# Editing a nanobody against a KTSC domain-containing protein

The target was a KTSC domain-containing protein from Sphingomonadales: MPQAGLTMLGENFVSSAIASGRYHLASCRMSLMFTSGRSFDFCHVPLRIWEGLCAAPSKGRYYNQFIRDKFNCR

The starting nanobody, numbered sequentially along its chain, was: DVQLVESGGGLVNPGGSLRLSCAASGRTVSDYTTGWFRQAPGKEREFVVAISPRGSTADAVSLEGRFTISRDNAKNTVYLQINSLRPEDTAVYYCASTPKKRILLVFTEGTMDYWGQGTLVTVSS

Structure prediction before any mutation:
């Protein structure tokens, strides 16, 4: 069996807003560390959202448009 | 033509930290996906962590984020930082690379094209 579900993806961002992120492939959970030093968890995040964040020219604008308030773990 | 040379292995106490280096020659590390694998005695070589040319990473979830990869393009070197060392981390650690430019969702021994000789890490029990 492929080990795709056993992999955590990571990115250090060049951004004034978001410093880094990690993405669990199997659970679709994402953790973002903001440049303020605070970290937030997100749930049910499709892989395409993670990939879009990694590719976005502005990580902060992408966050506000596609992530903020959309993937709460509640 | 491509050579990978690991260094930095040794004996460490549980809970300690260690940084391994993988010096590349013949090729530029910024053009290759580079990863670390490890092999404990009597076990198969297993994936630990990898970094792509763009700087994206993948790591084995079972290692609980204790293993961090980084790259220094000026020194043509990739590093593995190992924190919170445990006796079960005792293994020979291998650096490996592949010309594939994107992080793979699955890394196995067969996905890598070039291998170093390995460096032994022993964590005392």
């Amino acid at each position: 069996m492929p080990q795709a579900g056993l992999t955590m993806l990571g990115e250090n961002f060049v951004s004034s807003a978001i410093a880094s992120g990690r993405y669990h492939l199997a659970s679709c959970r994402m953790s973002l560390m903001f440049t303020s030093g605070r970290s937030f968890d997100f749930c049910h995040v499709p892989l395409r959202i993670w990939e879009g964040l990694c590719a976005a020219p502005s990580k902060g604008r992408y966050y506000n448009q596609f992530i903020r308030d959309k993937f709460n773990c509640r | 033509d491509v050579q990978l040379v690991e260094s930095g292995g040794g004996l460490v106490n549980p809970g300690g930290s260690l940084r391994l280096s993988c010096a590349a020659s013949g090729r530029t590390v910024s053009d290759y996906t580079t990863g670390w694998f490890r092999q404990a005695p009597g076990k198969e070589r297993e994936f630990v962590v990898a970094i792509s040319p763009r700087g994206s990473t993948a790591d084995a979830v079972s290692l609980e984020g204790r293993f961090t990869i980084s790259r220094d393009n000026a020194k043509n070197t990739v590093y593995l930082q190992i924190n919170s060392l445990r006796p079960e981390d005792t293994a020979v650690y291998y650096c490996a690379s592949t010309p594939k430019k994107r992080i793979l969702l699955v890394f196995t021994e067969g996905t890598m094209d070039y291998w170093g000789q390995g460096t032994l890490v022993t964590v005392s029990s």

Every structure and binding outcome here came from prediction, and nothing was measured.

## 1. R54W and A58S

The CDR2 edits R54W and A58S together came out behind the starting design in the prediction. Binder R54 had formed a salt bridge with target E11, which tryptophan cannot do, while A58 had only grazed target T7, M8 and L9. The variant could not be placed reliably on the target, and neither edit could be blamed individually.

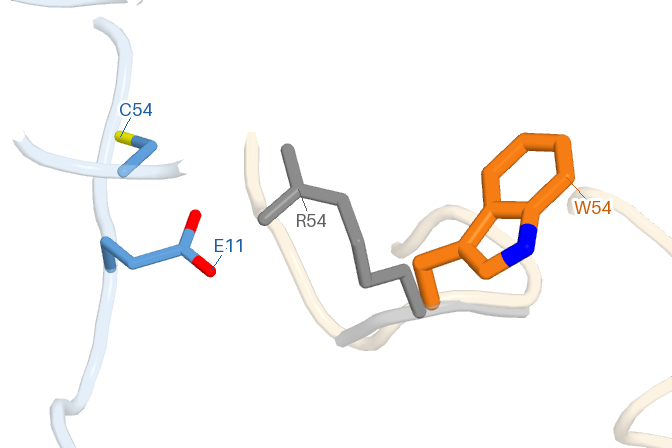
R54W, overlaid on the earlier pose near target E11 and C54, with the old side chain gray, the new one orange and target residues blue. Only one of the repeated predictions is pictured each time, with dashes for its possible hydrogen bonds; the text follows the consensus of the predictions, so the two can differ.

## 2. A58N

With A58N alone, predicted binding was weaker. No dependable binding position emerged, but asparagine may have been too large or polar for alanine's place beside the target's T7–L9 strand.

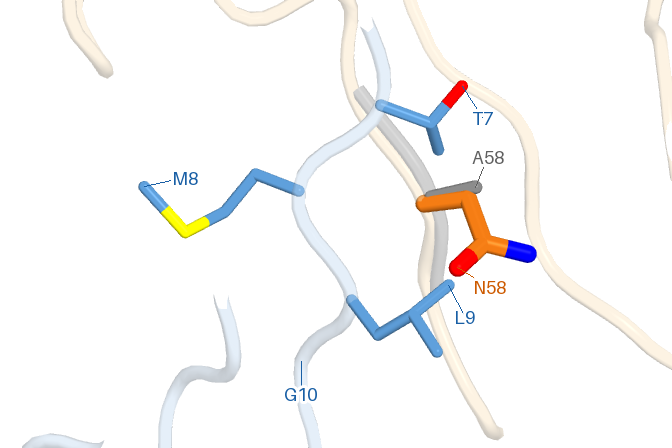
A58N, overlaid on the earlier pose beside target T7, M8, L9 and G10.

## 3. S56F and D59I

Combining S56F and D59I in CDR2 decreased predicted affinity. Binder S56 had hydrogen-bonded to target E11, while D59 had paired backbones with M8, rested against it and formed a salt bridge with R22. Neither hydrophobic replacement could supply those polar side-chain bonds, but the uncertain complex left their separate effects unknown.

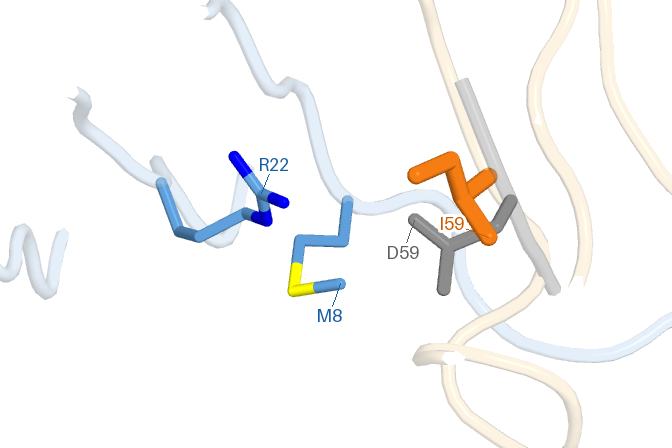
D59I near target M8 and R22.

## 4. T98V

The CDR3 edit T98V was expected to give a weaker binder. T98 had no lasting contact with the target and the variant's placement was unresolved, so contacts did not explain the result.

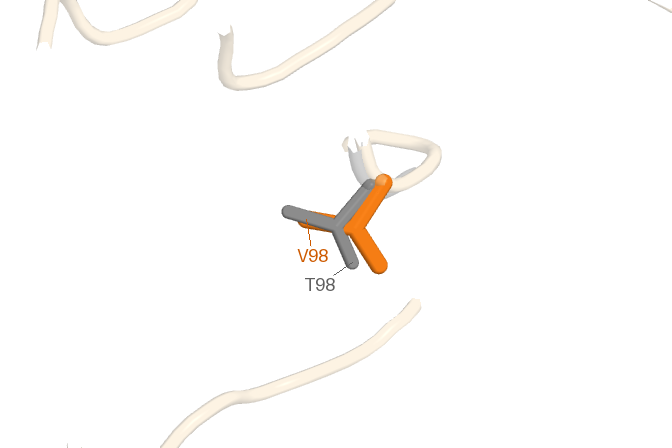
T98V, overlaid on the earlier pose, with no target residue close enough to draw.

## 5. S56I and L105I

The pair S56I and L105I came out behind in the prediction. Isoleucine lacked the hydroxyl that S56 had offered target E11. In CDR3, L105 had lain against target L25 and hydrogen-bonded through its backbone to T7. With no reliable model of the new complex, either edit could have been responsible.

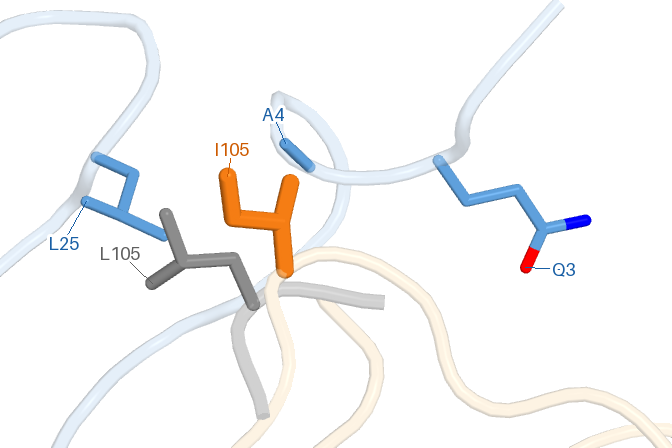
L105I, overlaid on the earlier pose near target Q3, A4 and L25.

## 6. T57Y

Predicted affinity increased with T57Y in CDR2, and this variant replaced the starting design as the current lead. Threonine had made a backbone-to-backbone hydrogen bond with target G10, plus another bond to that residue's backbone. Tyrosine kept only the first but also lay against G10, E11 and R22. Glycine has no side chain, so it plausibly left room for a broad ring to settle over the strand.

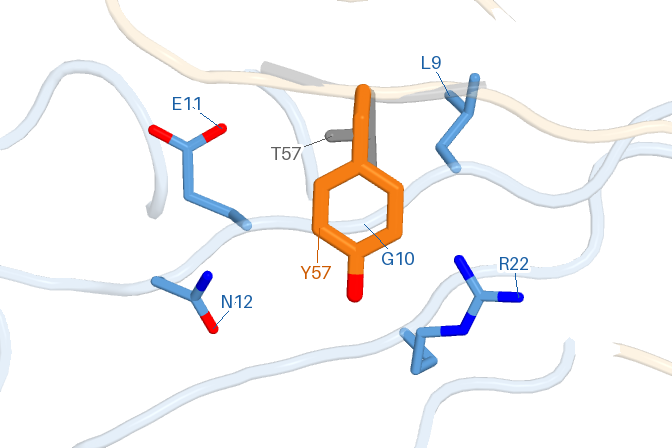
T57Y beside target L9, G10, E11, N12 and R22.

## 7. Y57E

Y57E came out far behind the current lead in the prediction, and its position on the target was uncertain. Glutamate removed the ring covering target G10, E11 and R22, and its negative charge may have been unwelcome near E11.

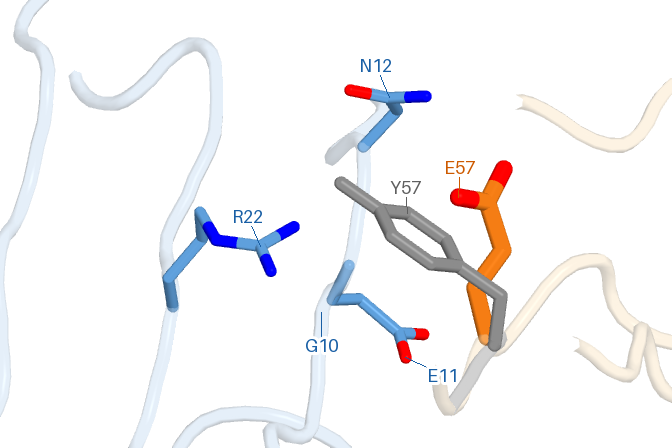
Y57E near target G10, E11, N12 and R22.

## 8. A58N

Added to the current lead, A58N made predicted binding much weaker. Alanine had again only brushed target T7, M8 and L9, and the variant again lacked a trustworthy placement. Such light contact evidently did not imply room for a larger polar residue.

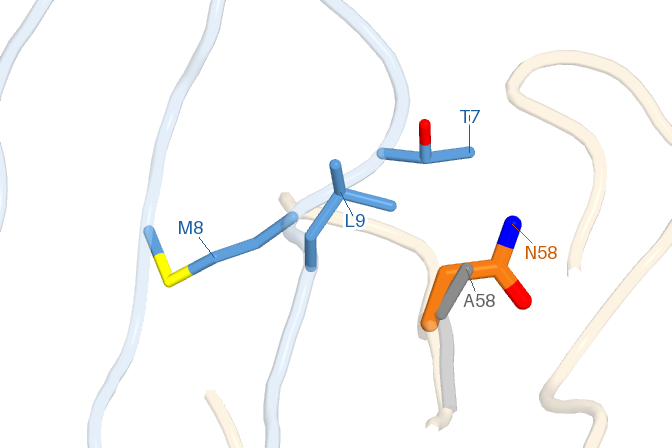
A58N beside target T7, M8 and L9.

## 9. S56K

S56K sharply decreased predicted affinity. A lysine near target E11 might seem a natural charge match, but no convincing complex was obtained. Its long side chain may have been unable to reproduce serine's hydrogen bond to E11.

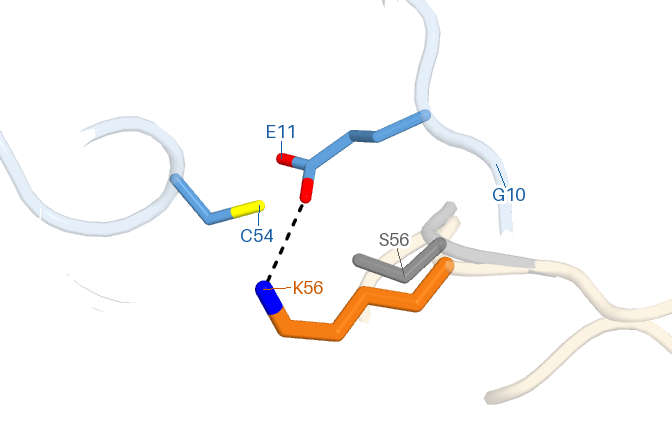
S56K near target G10, E11 and C54.

## 10. D59L

D59L was expected to be a much stronger binder and became the current lead. Leucine retained the backbone pairing with target M8 and packed against that methionine, while giving up aspartate's salt bridge with R22. Binder Y57 exchanged contact with R22 for M8. In the framework, E64 also gained contact with target M8, and V61 with H24.

Enclosing the nonpolar methionine was probably worth more than the salt bridge, since charged groups pay a price for shedding water. The similarly hydrophobic isoleucine in step 3 had come with S56F and without Y57, so it was not a clean comparison.

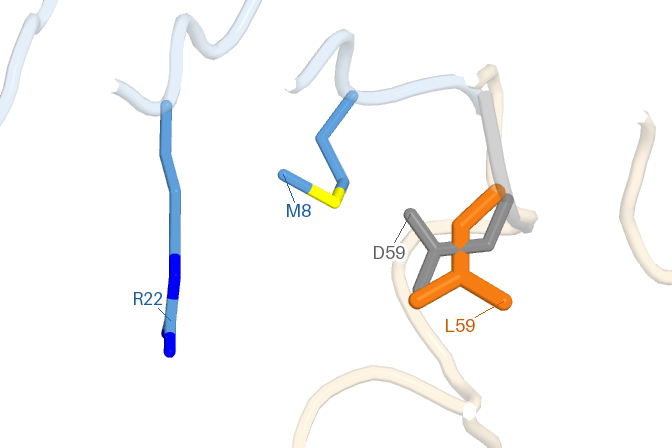
D59L beside target M8 and R22.

## 11. Y57M

With Y57M, predicted binding was far weaker than for the current lead. Methionine preserved the backbone bond to target G10 and touched G10 and E11, but lost tyrosine's contact with M8. Binder R54 also lost its packing against target C54 and its hydrogen bond to that residue's backbone. A flexible hydrophobic chain seemed a poor substitute for the flat ring.

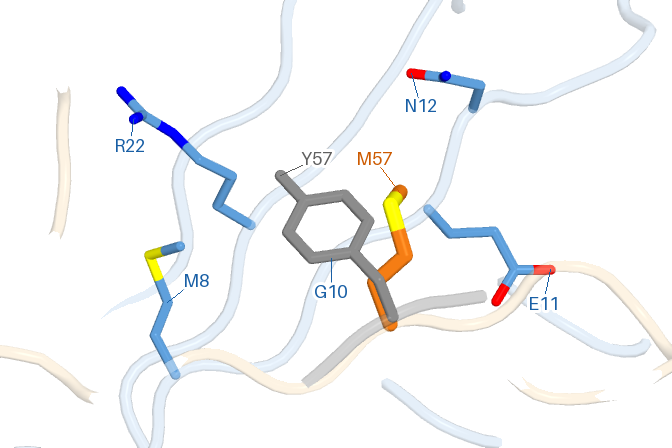
Y57M among target M8, G10, E11, N12 and R22.

## 12. S56K

On the lead containing L59, S56K came out behind in the prediction. Lysine rested against target E11 and C54 without replacing serine's hydrogen bond. Although Y57 gained contact with E11, binder R54 lost its salt bridge to E11 and its contacts with target C54. Placing an opposite charge nearby had not produced a charge pair.

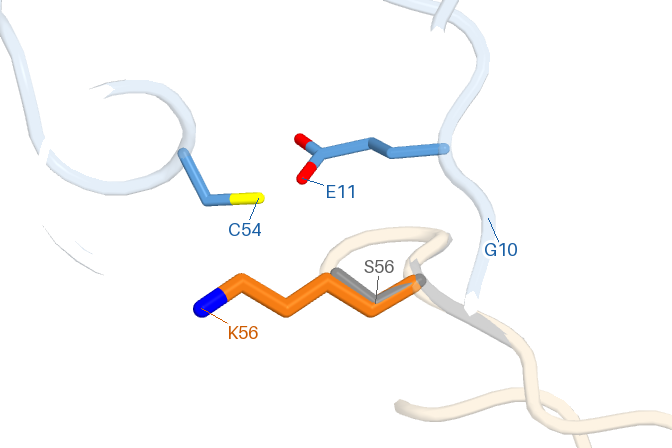
S56K beside target G10, E11 and C54.

## 13. V29F and S56Q

Together, V29F and S56Q increased predicted affinity, and both were carried into the current lead. Position 29 in CDR1 made no persistent target contact before or after. Glutamine kept a hydrogen bond to target E11 and added packing against it, as did Y57.

Binder R54 lost the same contacts as in step 12, so their loss did not rule out a gain. Glutamine's bond to E11 may have made the difference, but an indirect contribution from F29 could not be excluded.

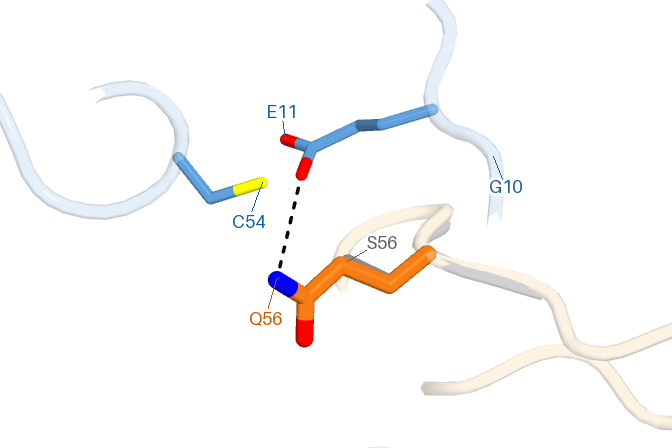
S56Q beside target G10, E11 and C54.

## 14. Y57T

Reverting with Y57T gave weaker predicted binding than the current lead. Threonine kept the backbone pairing and regained its extra hydrogen bond to target G10, but tyrosine's packing across M8, G10 and E11 disappeared. As in step 6, coverage appeared to matter more than that bond.

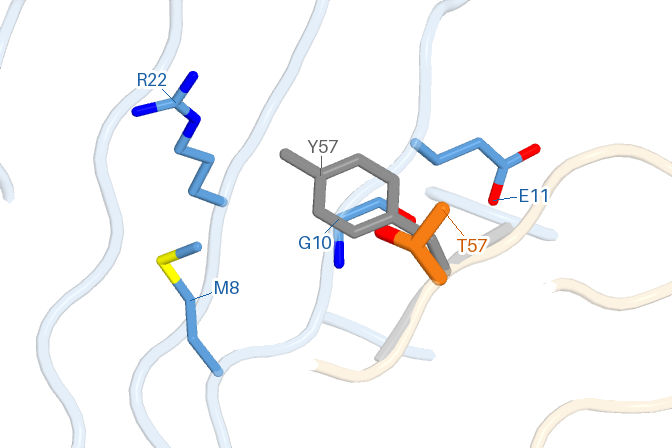
Y57T near target M8, G10, E11 and R22.

## 15. P53S

P53S in CDR2 left predicted affinity essentially unchanged and was not kept. Neither proline nor serine engaged the target consistently, in keeping with a position that tolerated this swap.

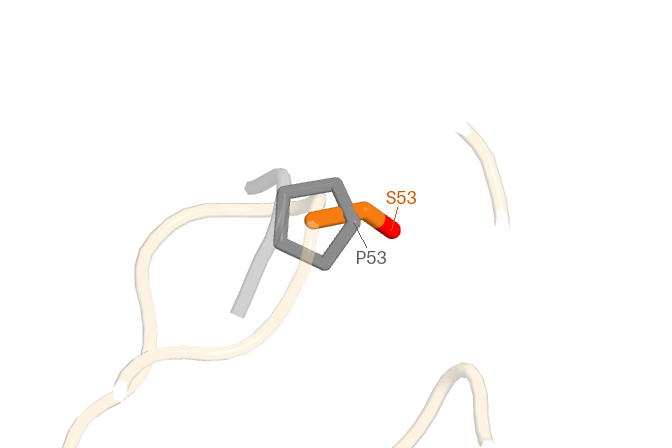
P53S, with no target residue close enough to draw.

## 16. L59D

The reversion L59D came out far behind in the prediction. Aspartate kept the backbone pairing with target M8 and restored the salt bridge with R22, while Y57 regained contact with R22. However, binder positions 57, 59 and 64 all stopped packing against M8, and V61 lost contact with H24. This mirrored step 10 and supported the inference that covering M8 outweighed the charge pair.

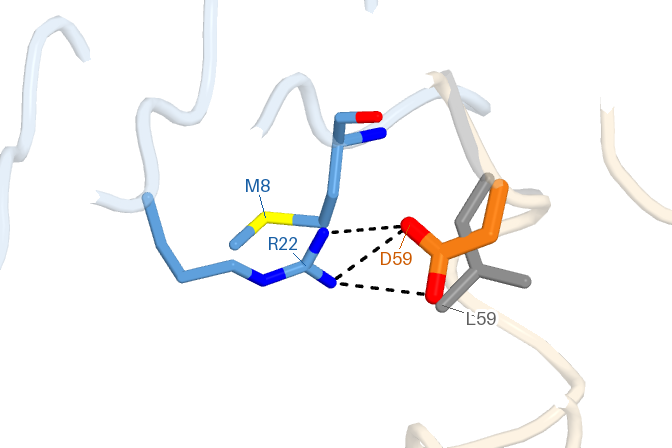
L59D beside target M8 and R22.

## What the predictions favored

The best design came from step 13 and carried V29F, S56Q, T57Y and D59L: DVQLVESGGGLVNPGGSLRLSCAASGRTFSDYTTGWFRQAPGKEREFVVAISPRGQYALAVSLEGRFTISRDNAKNTVYLQINSLRPEDTAVYYCASTPKKRILLVFTEGTMDYWGQGTLVTVSS

Its predicted binding was much stronger than that of the starting nanobody, and its interface was modelled with confidence.

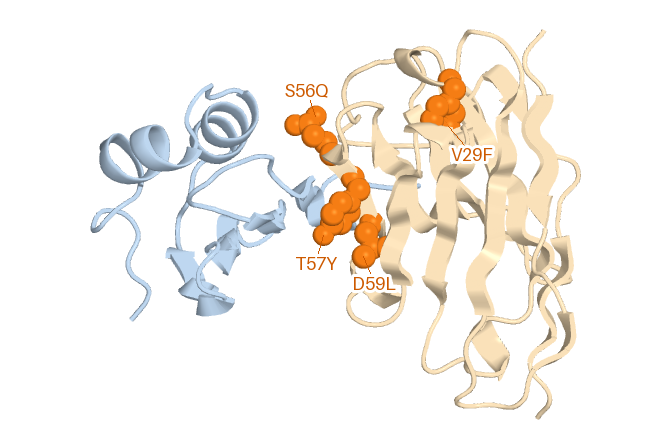
The final complex, with the target pale blue, the binder pale orange and side chains that differ from the start shown as orange spheres.

Binder positions 57, 59 and 61 formed the core of the interface, pairing backbones with target G10, M8 and L6, respectively. Along this stretch, the predictions favored an aromatic tyrosine at 57 and a nonpolar leucine at 59, both covering M8. At 56, they favored a neutral hydrogen-bonding partner for E11, either serine or glutamine, the latter tested only alongside F29.

Framework V61 packed against target L6, T7, M8 and H24, while E64 touched M8, formed a salt bridge with R22 and hydrogen-bonded to H24. In CDR3, hydrophobic L105 met target L25 and L47, and V106 met Q3 and A4. None of these four was edited alone, so their side-chain preferences remained open.

The predictions argued against lysine at 56; glutamate, methionine or threonine at 57; asparagine in place of the small A58; aspartate at 59; and valine at 98. Above all, they favored keeping the backbone pairing and packing closely around target M8, even at the cost of a salt bridge.